Substitutions in an antibody Fv modeled against a Vibrio acyl-CoA synthetase

The binder, an antibody Fv, covered a surface of helices, loops and short stretches of strand on a Vibrio acyl-CoA synthetase, of which the sequence below may be a single domain. This surface mixed lysines and glutamates with tyrosines, small polar residues and aliphatic side chains.

Target sequence: MKKVTVLATALLLSSTAFASTQLNNSATSITTEGFATQEQAMNAGYTLMDEINQMTSSELAKKLPITAYTVSYNSVEVKDIEMHIEAFSKKRGEVQYRAVVDVDYQYESRDS

Starting binder: VH: QVQLVQSGAEVKKPGSSVKVSCKASGGSLSNYAVSWVRQAPGQGLEYLGEVFPYDGSTNYNKKFKGRVTITADKSTSTAYMELSSLRSEDTAVYYCARDGDSETIQADPFAYWGQGTMVTVSS VL: DVVMTQSPLSLPVTLGQPASISCRSSQSFSLEWRKSFFNWFQQRPGQSPRRLIYKVSNRDSGVPDRFSGSGSGTDFTLKISRVEAEDVGVYYCMQGLHDPYTFGQGTKLEIK

The predicted pose of the binder on its target:
Amino acid sequence: MKKVTVLATALLLSSTAFASTQLNNSATSITTEGFATQEQAMNAGYTLMDEINQMTSSELAKKLPITAYTVSYNSVEVKDIEMHIEAFSKKRGEVQYRAVVDVDYQYESRDS
Amino acid sequence: QVQLVQSGAEVKKPGSSVKVSCKASGGSLSNYAVSWVRQAPGQGLEYLGEVFPYDGSTNYNKKFKGRVTITADKSTSTAYMELSSLRSEDTAVYYCARDGDSETIQADPFAYWGQGTMVTVSS
Amino acid sequence: DVVMTQSPLSLPVTLGQPASISCRSSQSFSLEWRKSFFNWFQQRPGQSPRRLIYKVSNRDSGVPDRFSGSGSGTDFTLKISRVEAEDVGVYYCMQGLHDPYTFGQGTKLEIK
């Protein structure tokens, strides 16, 4: 299932003057590897957030999940980014921590 | 299947400029990033930058920023790379490459390659 | 810039024998999202480069199944299970996450 709902409405052909531009809202989650401490996980999450926050629109367009047919690379914008820590365990008595970075972003596309 | 056909070999003097073209056939460039990569004789691959023809946005390797300009003409399905202030160290084969057709991952770099254009810079 | 270090740089192999090429990056690619940007290319003598493996382990269209990729973190490997004469060429790893995109130095595979 795609994260971005792209519905191909079967509209009759119209002139190029009527090609529609869509503003899309999308979200993705990026998870770090597991660490022994919450502090280690948090630092890894901050590093990932910094990496994303430093990207230009065109870099984001190439790095974030986008499934639209025609995308304006210079329109991609992060609207919100936040992190939370998950505790998890693969073996009894062994707890690890990972950061989950949630990215909300917008982009403009044209109908495919 | 998309094919990328580049302009012919060039011999240039130091200090001049070269502009290499990359024309797509059997497919379009307008919705896909087009990148440029060079290879000096006997050496490895070096990324120069890219253009996204739909909106004209670019990314340049900072090593070449100020000397490289990458453009595209959507109507002719042609991308261009211009390198100025040429030096002997710029002697290389220059390749264009287009992103792939993946619907699920937008970043799909260097899926199709042109045949390469030899640029020789000599005094 | 992210440095991609290949080993070995020259790889003579007997026909029918396995071959293995290592690539070490100066940045970690252990996350699934980051792994999406790790690739291998093949350049046969006198030819343009050709994408061989994308996303660490996925063979591109038309690539024989004797080629396989693996790795995580900073260490990645390209394996050829049984080398054939057509495999002669130079192999490059490449990262497409951090600008500028960077390639390894290349590994020249030869039949001895």
């Amino acid at each position: 299932m795609k994260k971005v709902t792209v519905l191909a409405t079967a509209l009759l052909l119209s002139s190029t003057a009527f090609a529609s531009t869509q503003l899309n809202n999308s979200a993705t989650s990026i998870t770090t590897e597991g660490f022994a401490t919450q502090e280690q996980a948090m630092n890894a999450g901050y590093t990932l957030m910094d990496e994303i926050n430093q990207m230009t629109s065109s870099e984001l367009a190439k790095k974030l999940p986008i499934t639209a047919y025609t995308v304006s690379y210079n329109s991609v914008e992060v609207k919100d980014i936040e992190m939370h820590i998950e505790a998890f365990s693969k073996k009894r008595g062994e707890v690890q921590y990972r950061a989950v970075v949630d990215v909300d972003y917008q982009y403009e596309s044209r109908d495919s | 299947q998309v094919q990328l056909v580049q302009s012919g070999a060039e011999v240039k003097k130091p200090g001049s400029s070269v502009k290499v073209s990359c024309k797509a056939s059997g497919g379009s460039l307008s919705n896909y990033a087009v990148s440029w990569v060079r290879q000096a004789p006997g050496q490895g691959l070096e990324y120069l930058g890219e253009v996204f023809p739909y909106d004209g946005s670019t990314n340049y390797n900072k090593k070449f920023k100020g000397r490289v300009t990458i453009t595209a003409d959507k109507s002719t399905s042609t991308a261009y790379m211009e390198l100025s202030s040429l030096r002997s160290e710029d002697t290389a084969v220059y390749y264009c490459a287009r992103d792939g057709d993946s619907e699920t991952i937008q970043a799909d770099p260097f899926a199709y390659w042109g045949q390469g254009t030899m640029v020789t810079v000599s005094s | 810039d992210v440095v991609m270090t290949q080993s070995p740089l020259s790889l003579p192999v007997t026909l029918g024998q396995p071959a293995s090429i290592s690539c070490r990056s100066s940045q970690s690619f252990s996350l699934e999202w980051r792994k999406s940007f790790f690739n291998w290319f093949q350049q046969r003598p006198g030819q343009s480069p050709r994408r061989l493996i994308y996303k660490v382990s996925n063979r591109d269209s038309g690539v024989p199944d004797r080629f396989s990729g693996s790795g995580s973190g900073t260490d990645f490997t390209l394996k050829i299970s049984r080398v054939e004469a057509e495999d002669v060429g130079v192999y490059y790893c490449m990262q497409g996450l951090h600008d500028p995109y960077t390639f390894g130095q290349g590994t020249k595979l030869e039949i001895k």

All complexes were modeled, and the binding outcomes drawn from them were predictions, not measurements. Binder residues are marked HC (heavy chain) or LC (light chain), and unmarked residues belong to the target. Numbering runs sequentially along each chain. Each mutant was built on and compared with the current lead, initially the starting binder.

(1) LC L97K replaced a CDR-L3 leucine that rested against K63. Predicted binding versus the current lead was far weaker. The mutant could not be placed on the target with confidence, so its contacts were unknown. Repulsion between the new lysine and K63 was a plausible cause.

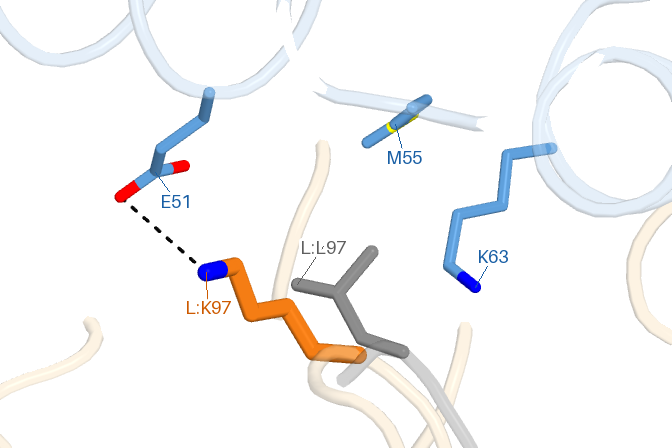
LC L97K is shown with the old side chain in gray, the new one in orange, and target residues E51, M55 and K63 in blue. Each close-up shows one of several predicted models, with close polar atoms joined by dashes; the text counts only contacts that most of the models share.

(2) HC S57G removed a CDR-H2 side chain that grazed S58 and Y73. The predicted outcome was a decline in binding. Glycine remained in marginal contact with both and with N74, so the contacts explained little. Added loop flexibility may have been the cost.

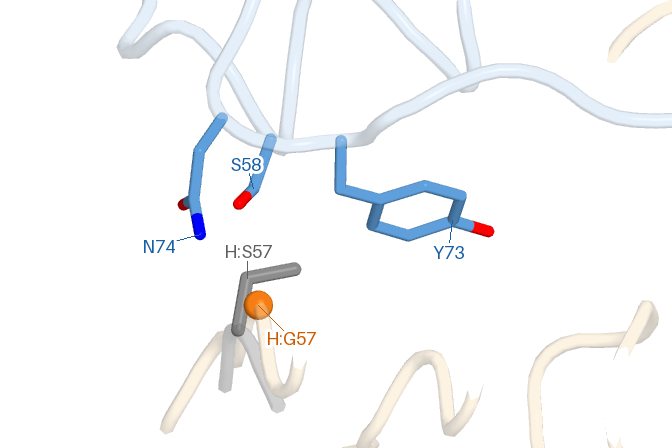
HC S57G is shown with target S58, Y73 and N74.

(3) LC D99Y exchanged a CDR-L3 aspartate that lay against the similarly charged E59. In silico, affinity was on par with the current lead. Tyrosine kept the packing on E59 without the charge, suggesting that relief of repulsion was either insufficient or offset by the bulky ring.

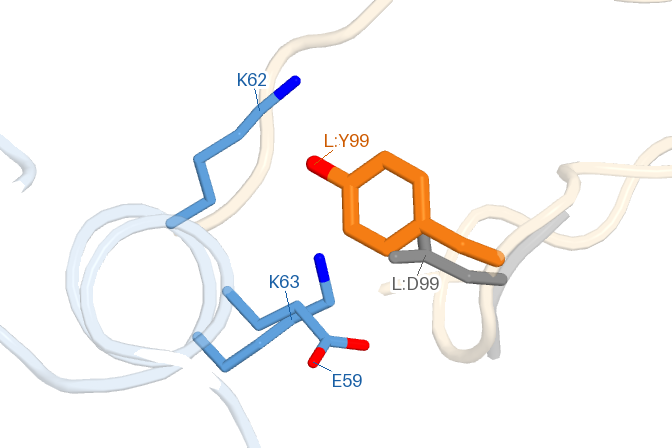
LC D99Y is shown with target E59, K62 and K63.

(4) LC L97Y put an aromatic ring where leucine had met K63. With this swap in place, predicted binding stayed level. Tyrosine still lay against K63, formed a backbone hydrogen bond to it and hydrogen-bonded to E51, while LC W33 gained contact with I52 and K63. The new polar bonds may only have repaid the cost of displacing water.

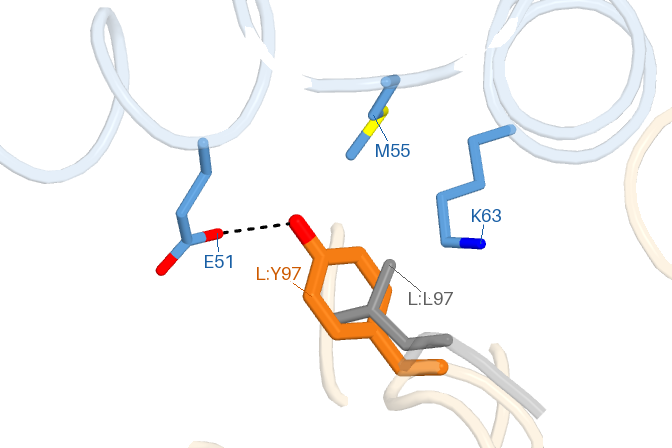
LC L97Y is shown with target E51, M55 and K63.

(5) LC F37E introduced an acid in place of a CDR-L1 phenylalanine that pressed on K63. Modeled binding after the swap was sharply reduced. Glutamate formed a salt bridge with K63, but the bridge from HC D99 to K62 disappeared, as did hydrogen bonds from LC S30 to E33 and from LC W33 to the K63 backbone. The new ion pair apparently could not replace the aromatic packing and the network around it.

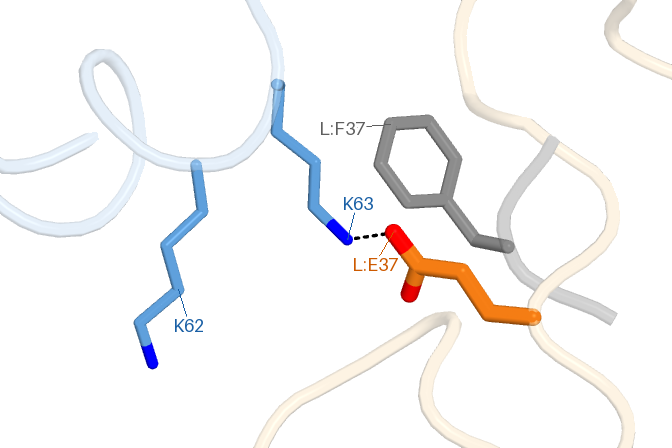
LC F37E is shown with target K62 and K63.

(6) LC L97I changed the leucine against K63 to its β-branched isomer. Binding was expected to decrease relative to the current lead. Isoleucine made a backbone hydrogen bond to K63 but no longer packed against it, and K62 lost its salt bridge to HC D99 while gaining contact with HC Q106. This position seemed to need an uncharged side chain shaped to lie along K63, as leucine and tyrosine did.

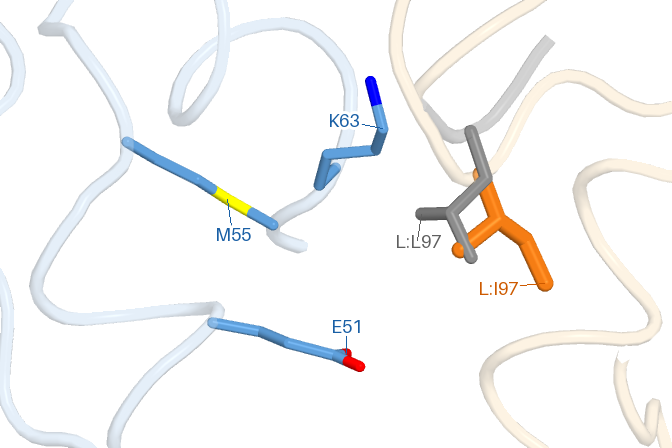
LC L97I is shown with target E51, M55 and K63.

(7) LC D99L placed an aliphatic residue at the site of the aspartate facing E59. Predicted binding was stronger, and this mutant became the current lead. Leucine retained the E59 contact, although the hydrogen bond from LC S30 to E33 was lost. Because tyrosine had also removed the repulsion without benefit, the gain probably depended on aliphatic fit as well as neutrality.

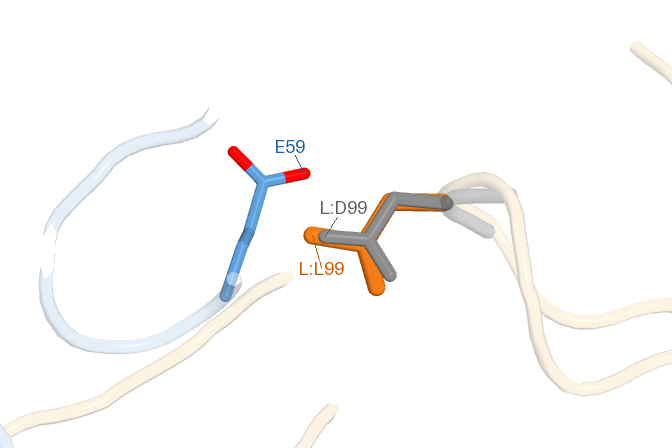
LC D99L is shown with target E59.

(8) HC E103I and HC I105L were made together in CDR-H3. The glutamate had skimmed I66, T67 and A68, while the isoleucine had contacted I66 and Y73 and shared a main-chain hydrogen bond with I66. The predicted outcome was essentially no change. HC I103 remained peripheral, HC L105 held no stable contact, and HC N31 gained a hydrogen bond to Y69. The lost contacts were presumably minor or compensated elsewhere.

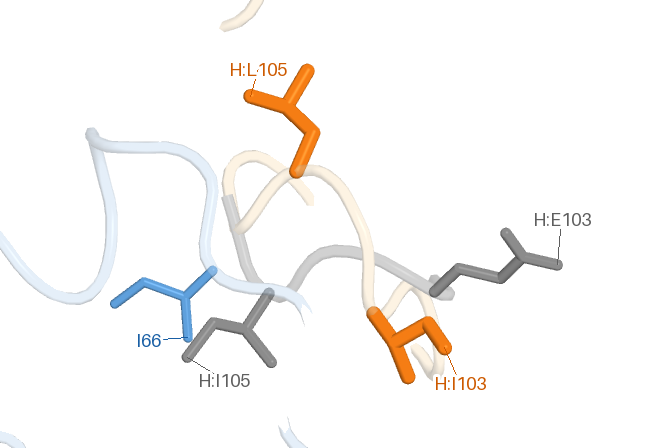
HC E103I and HC I105L are shown with target I66, the old binder overlaid on the new pose.

(9) HC S57G was paired with LC W33F. The serine had lightly touched S58, Y73 and N74, and the CDR-L1 tryptophan had covered I30 and L48 while hydrogen-bonding to the K63 backbone. In silico, affinity declined steeply relative to the current lead. Glycine kept the marginal contacts, but phenylalanine, which is smaller than tryptophan and lacks its ring NH, found no lasting partner. Loss of the indole probably contributed, although HC S57G had been unfavorable alone and the two effects were not separated.

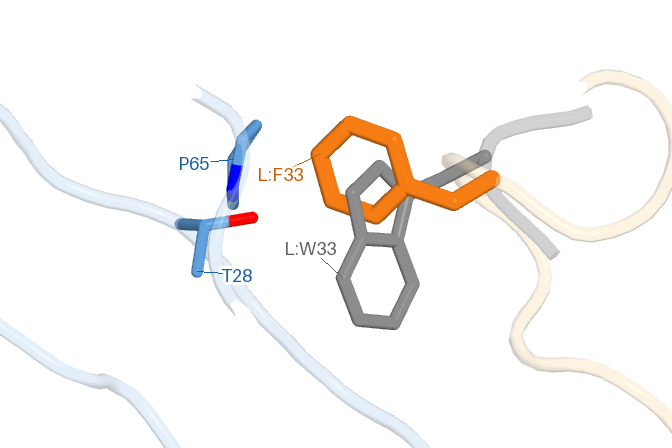
LC W33F is shown with target T28 and P65, the old binder overlaid on the new pose.

(10) HC S30R and HC S57A replaced two serines, the first in CDR-H1 without persistent target contact and the second at the edge of S58, Y73 and N74. With both in place, predicted binding rose, and the double mutant became the current lead. Alanine settled against Y73, whereas arginine lay near the like-charged R110. HC N31 gained a hydrogen bond to Y69, and CDR-H3 lost contacts with I66 and the K63 backbone. A methyl group meeting the aromatic ring was the likelier benefit, but this mutant isolated neither swap.

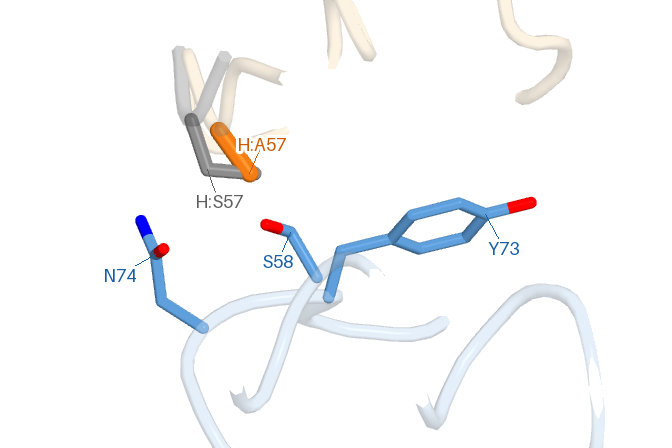
HC S57A is shown with target S58, Y73 and N74.

(11) LC L99I altered the branching of the leucine beside E59. Modeled binding after the swap was about unchanged. Isoleucine preserved that contact, suggesting that either aliphatic shape suited the site.

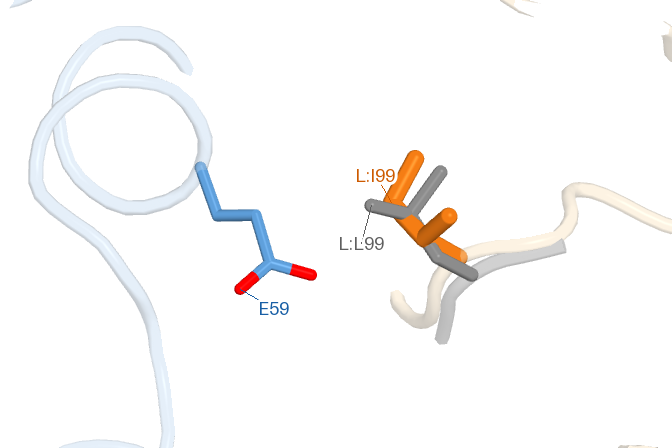
LC L99I is shown with target E59.

(12) HC A33W enlarged a CDR-H1 alanine that scarcely reached K62. Binding was expected to decrease greatly relative to the current lead. Tryptophan lay against K62 and Y73, but HC N31 lost its packing with Y69 and T70 and its hydrogen bond to Y69. The large ring may have pushed this part of the loop away from the target.

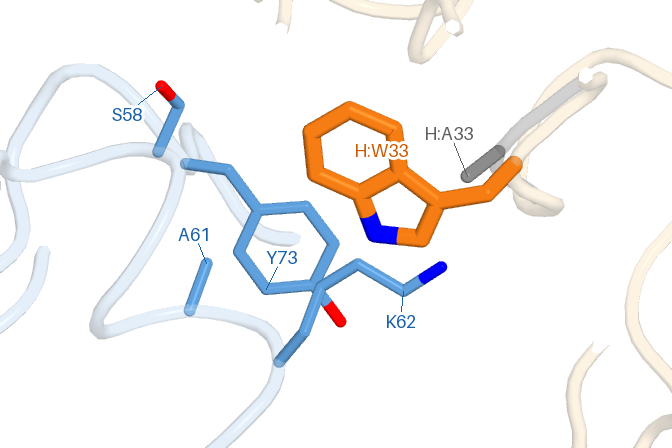
HC A33W is shown with target S58, A61, K62 and Y73.

(13) LC L31S shortened a CDR-L1 leucine that rested on T32. Predicted binding was stronger, and this mutant became the current lead. Serine kept the T32 contact, and LC H98 ceased to pack against E51. These contacts did not explain the gain, though a small polar residue may have been easier to accommodate beside T32 and E33.

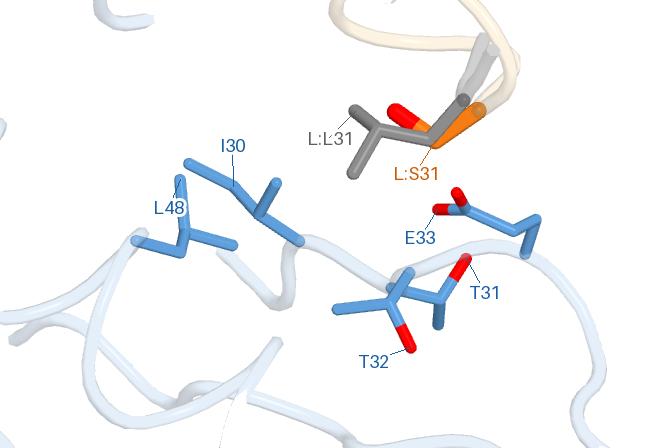
LC L31S is shown with target I30, T31, T32, E33 and L48.

(14) HC A107T changed a CDR-H3 alanine in glancing contact with K62. The predicted outcome was no appreciable change in binding. Threonine engaged K62 just as lightly, so its hydroxyl apparently found no useful partner.

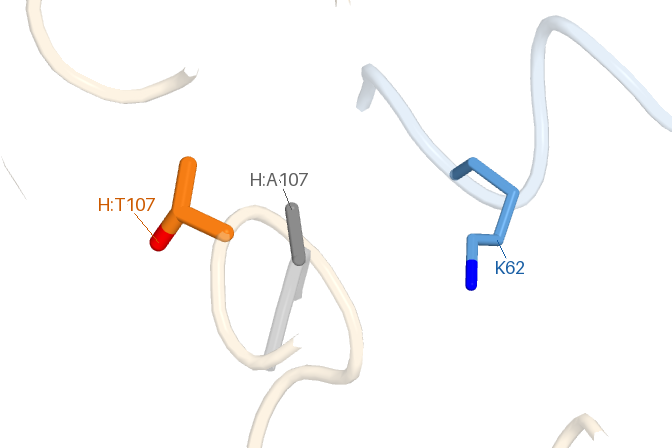
HC A107T is shown with target K62.

(15) HC G56N added a side chain to a CDR-H2 glycine that brushed N74. In silico, affinity was comparable to that of the current lead. Asparagine likewise only brushed N74, and may have been tolerated because it can adopt many glycine-like turn conformations.

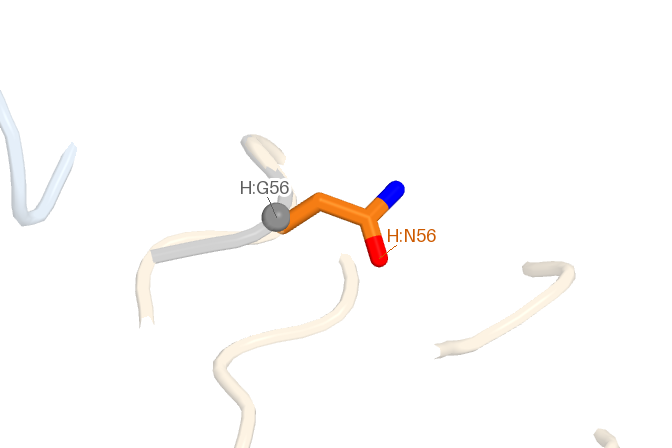
HC G56N is shown with no target residue near enough to be drawn.

(16) HC R30S restored serine in place of the arginine near R110. Binding was expected to stay level with the current lead. Serine made no sustained target contact, and LC H98 regained its contact with E51. This neutral reversion implied that HC S57A had supplied the gain in mutant 10.

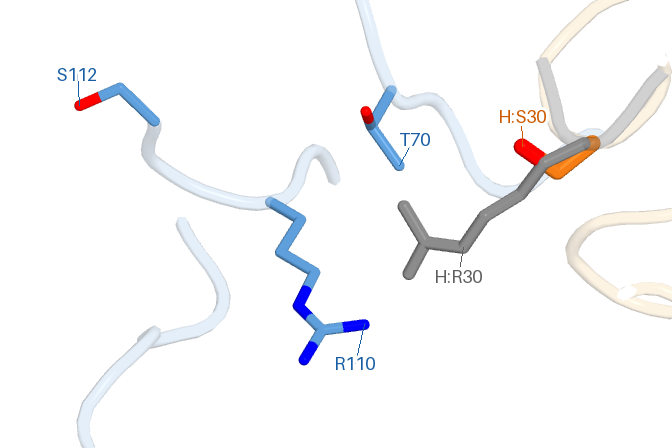
HC R30S is shown with target T70, R110 and S112.

The best design overall was mutant 13, which carried HC S30R, HC S57A, LC L31S and LC D99L. Its interface was modeled with confidence, and its predicted binding was far stronger than that of the starting binder.

Final binder: VH: QVQLVQSGAEVKKPGSSVKVSCKASGGSLRNYAVSWVRQAPGQGLEYLGEVFPYDGATNYNKKFKGRVTITADKSTSTAYMELSSLRSEDTAVYYCARDGDSETIQADPFAYWGQGTMVTVSS VL: DVVMTQSPLSLPVTLGQPASISCRSSQSFSSEWRKSFFNWFQQRPGQSPRRLIYKVSNRDSGVPDRFSGSGSGTDFTLKISRVEAEDVGVYYCMQGLHLPYTFGQGTKLEIK

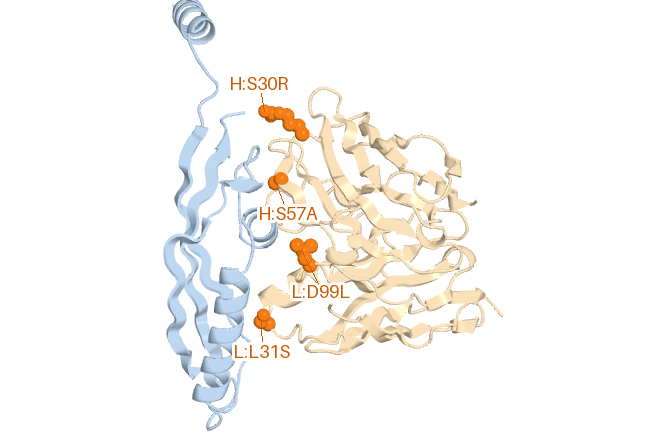
The final complex is shown with the target in pale blue, the binder in pale orange and the side chains that differ from the start as orange spheres.

The predictions favored a binder that enclosed the target's adjacent lysines. K62 paired with the acids HC E50 and HC D99, while K63 was held by uncharged LC F37, LC L97 and LC Y101. LC W33 linked the K63 backbone to the I30 and L48 patch, and LC R34 paired with E51. On the heavy-chain side, aromatic HC F52 and HC Y54 and polar HC N31 and HC D55 covered Y69 through N74.

Around this core, the predictions favored modest side chains: leucine or isoleucine at LC 99 against E59, serine at LC 31 against T32, and probably alanine at HC 57 against Y73. They disfavored lysine or isoleucine at LC 97, glutamate at LC 37, glycine at HC 57, tryptophan at HC 33 and, less certainly, phenylalanine at LC 33. An added salt bridge or hydrogen bond to K63 brought no predicted benefit, and preserving the packing around that lysine appeared to matter more.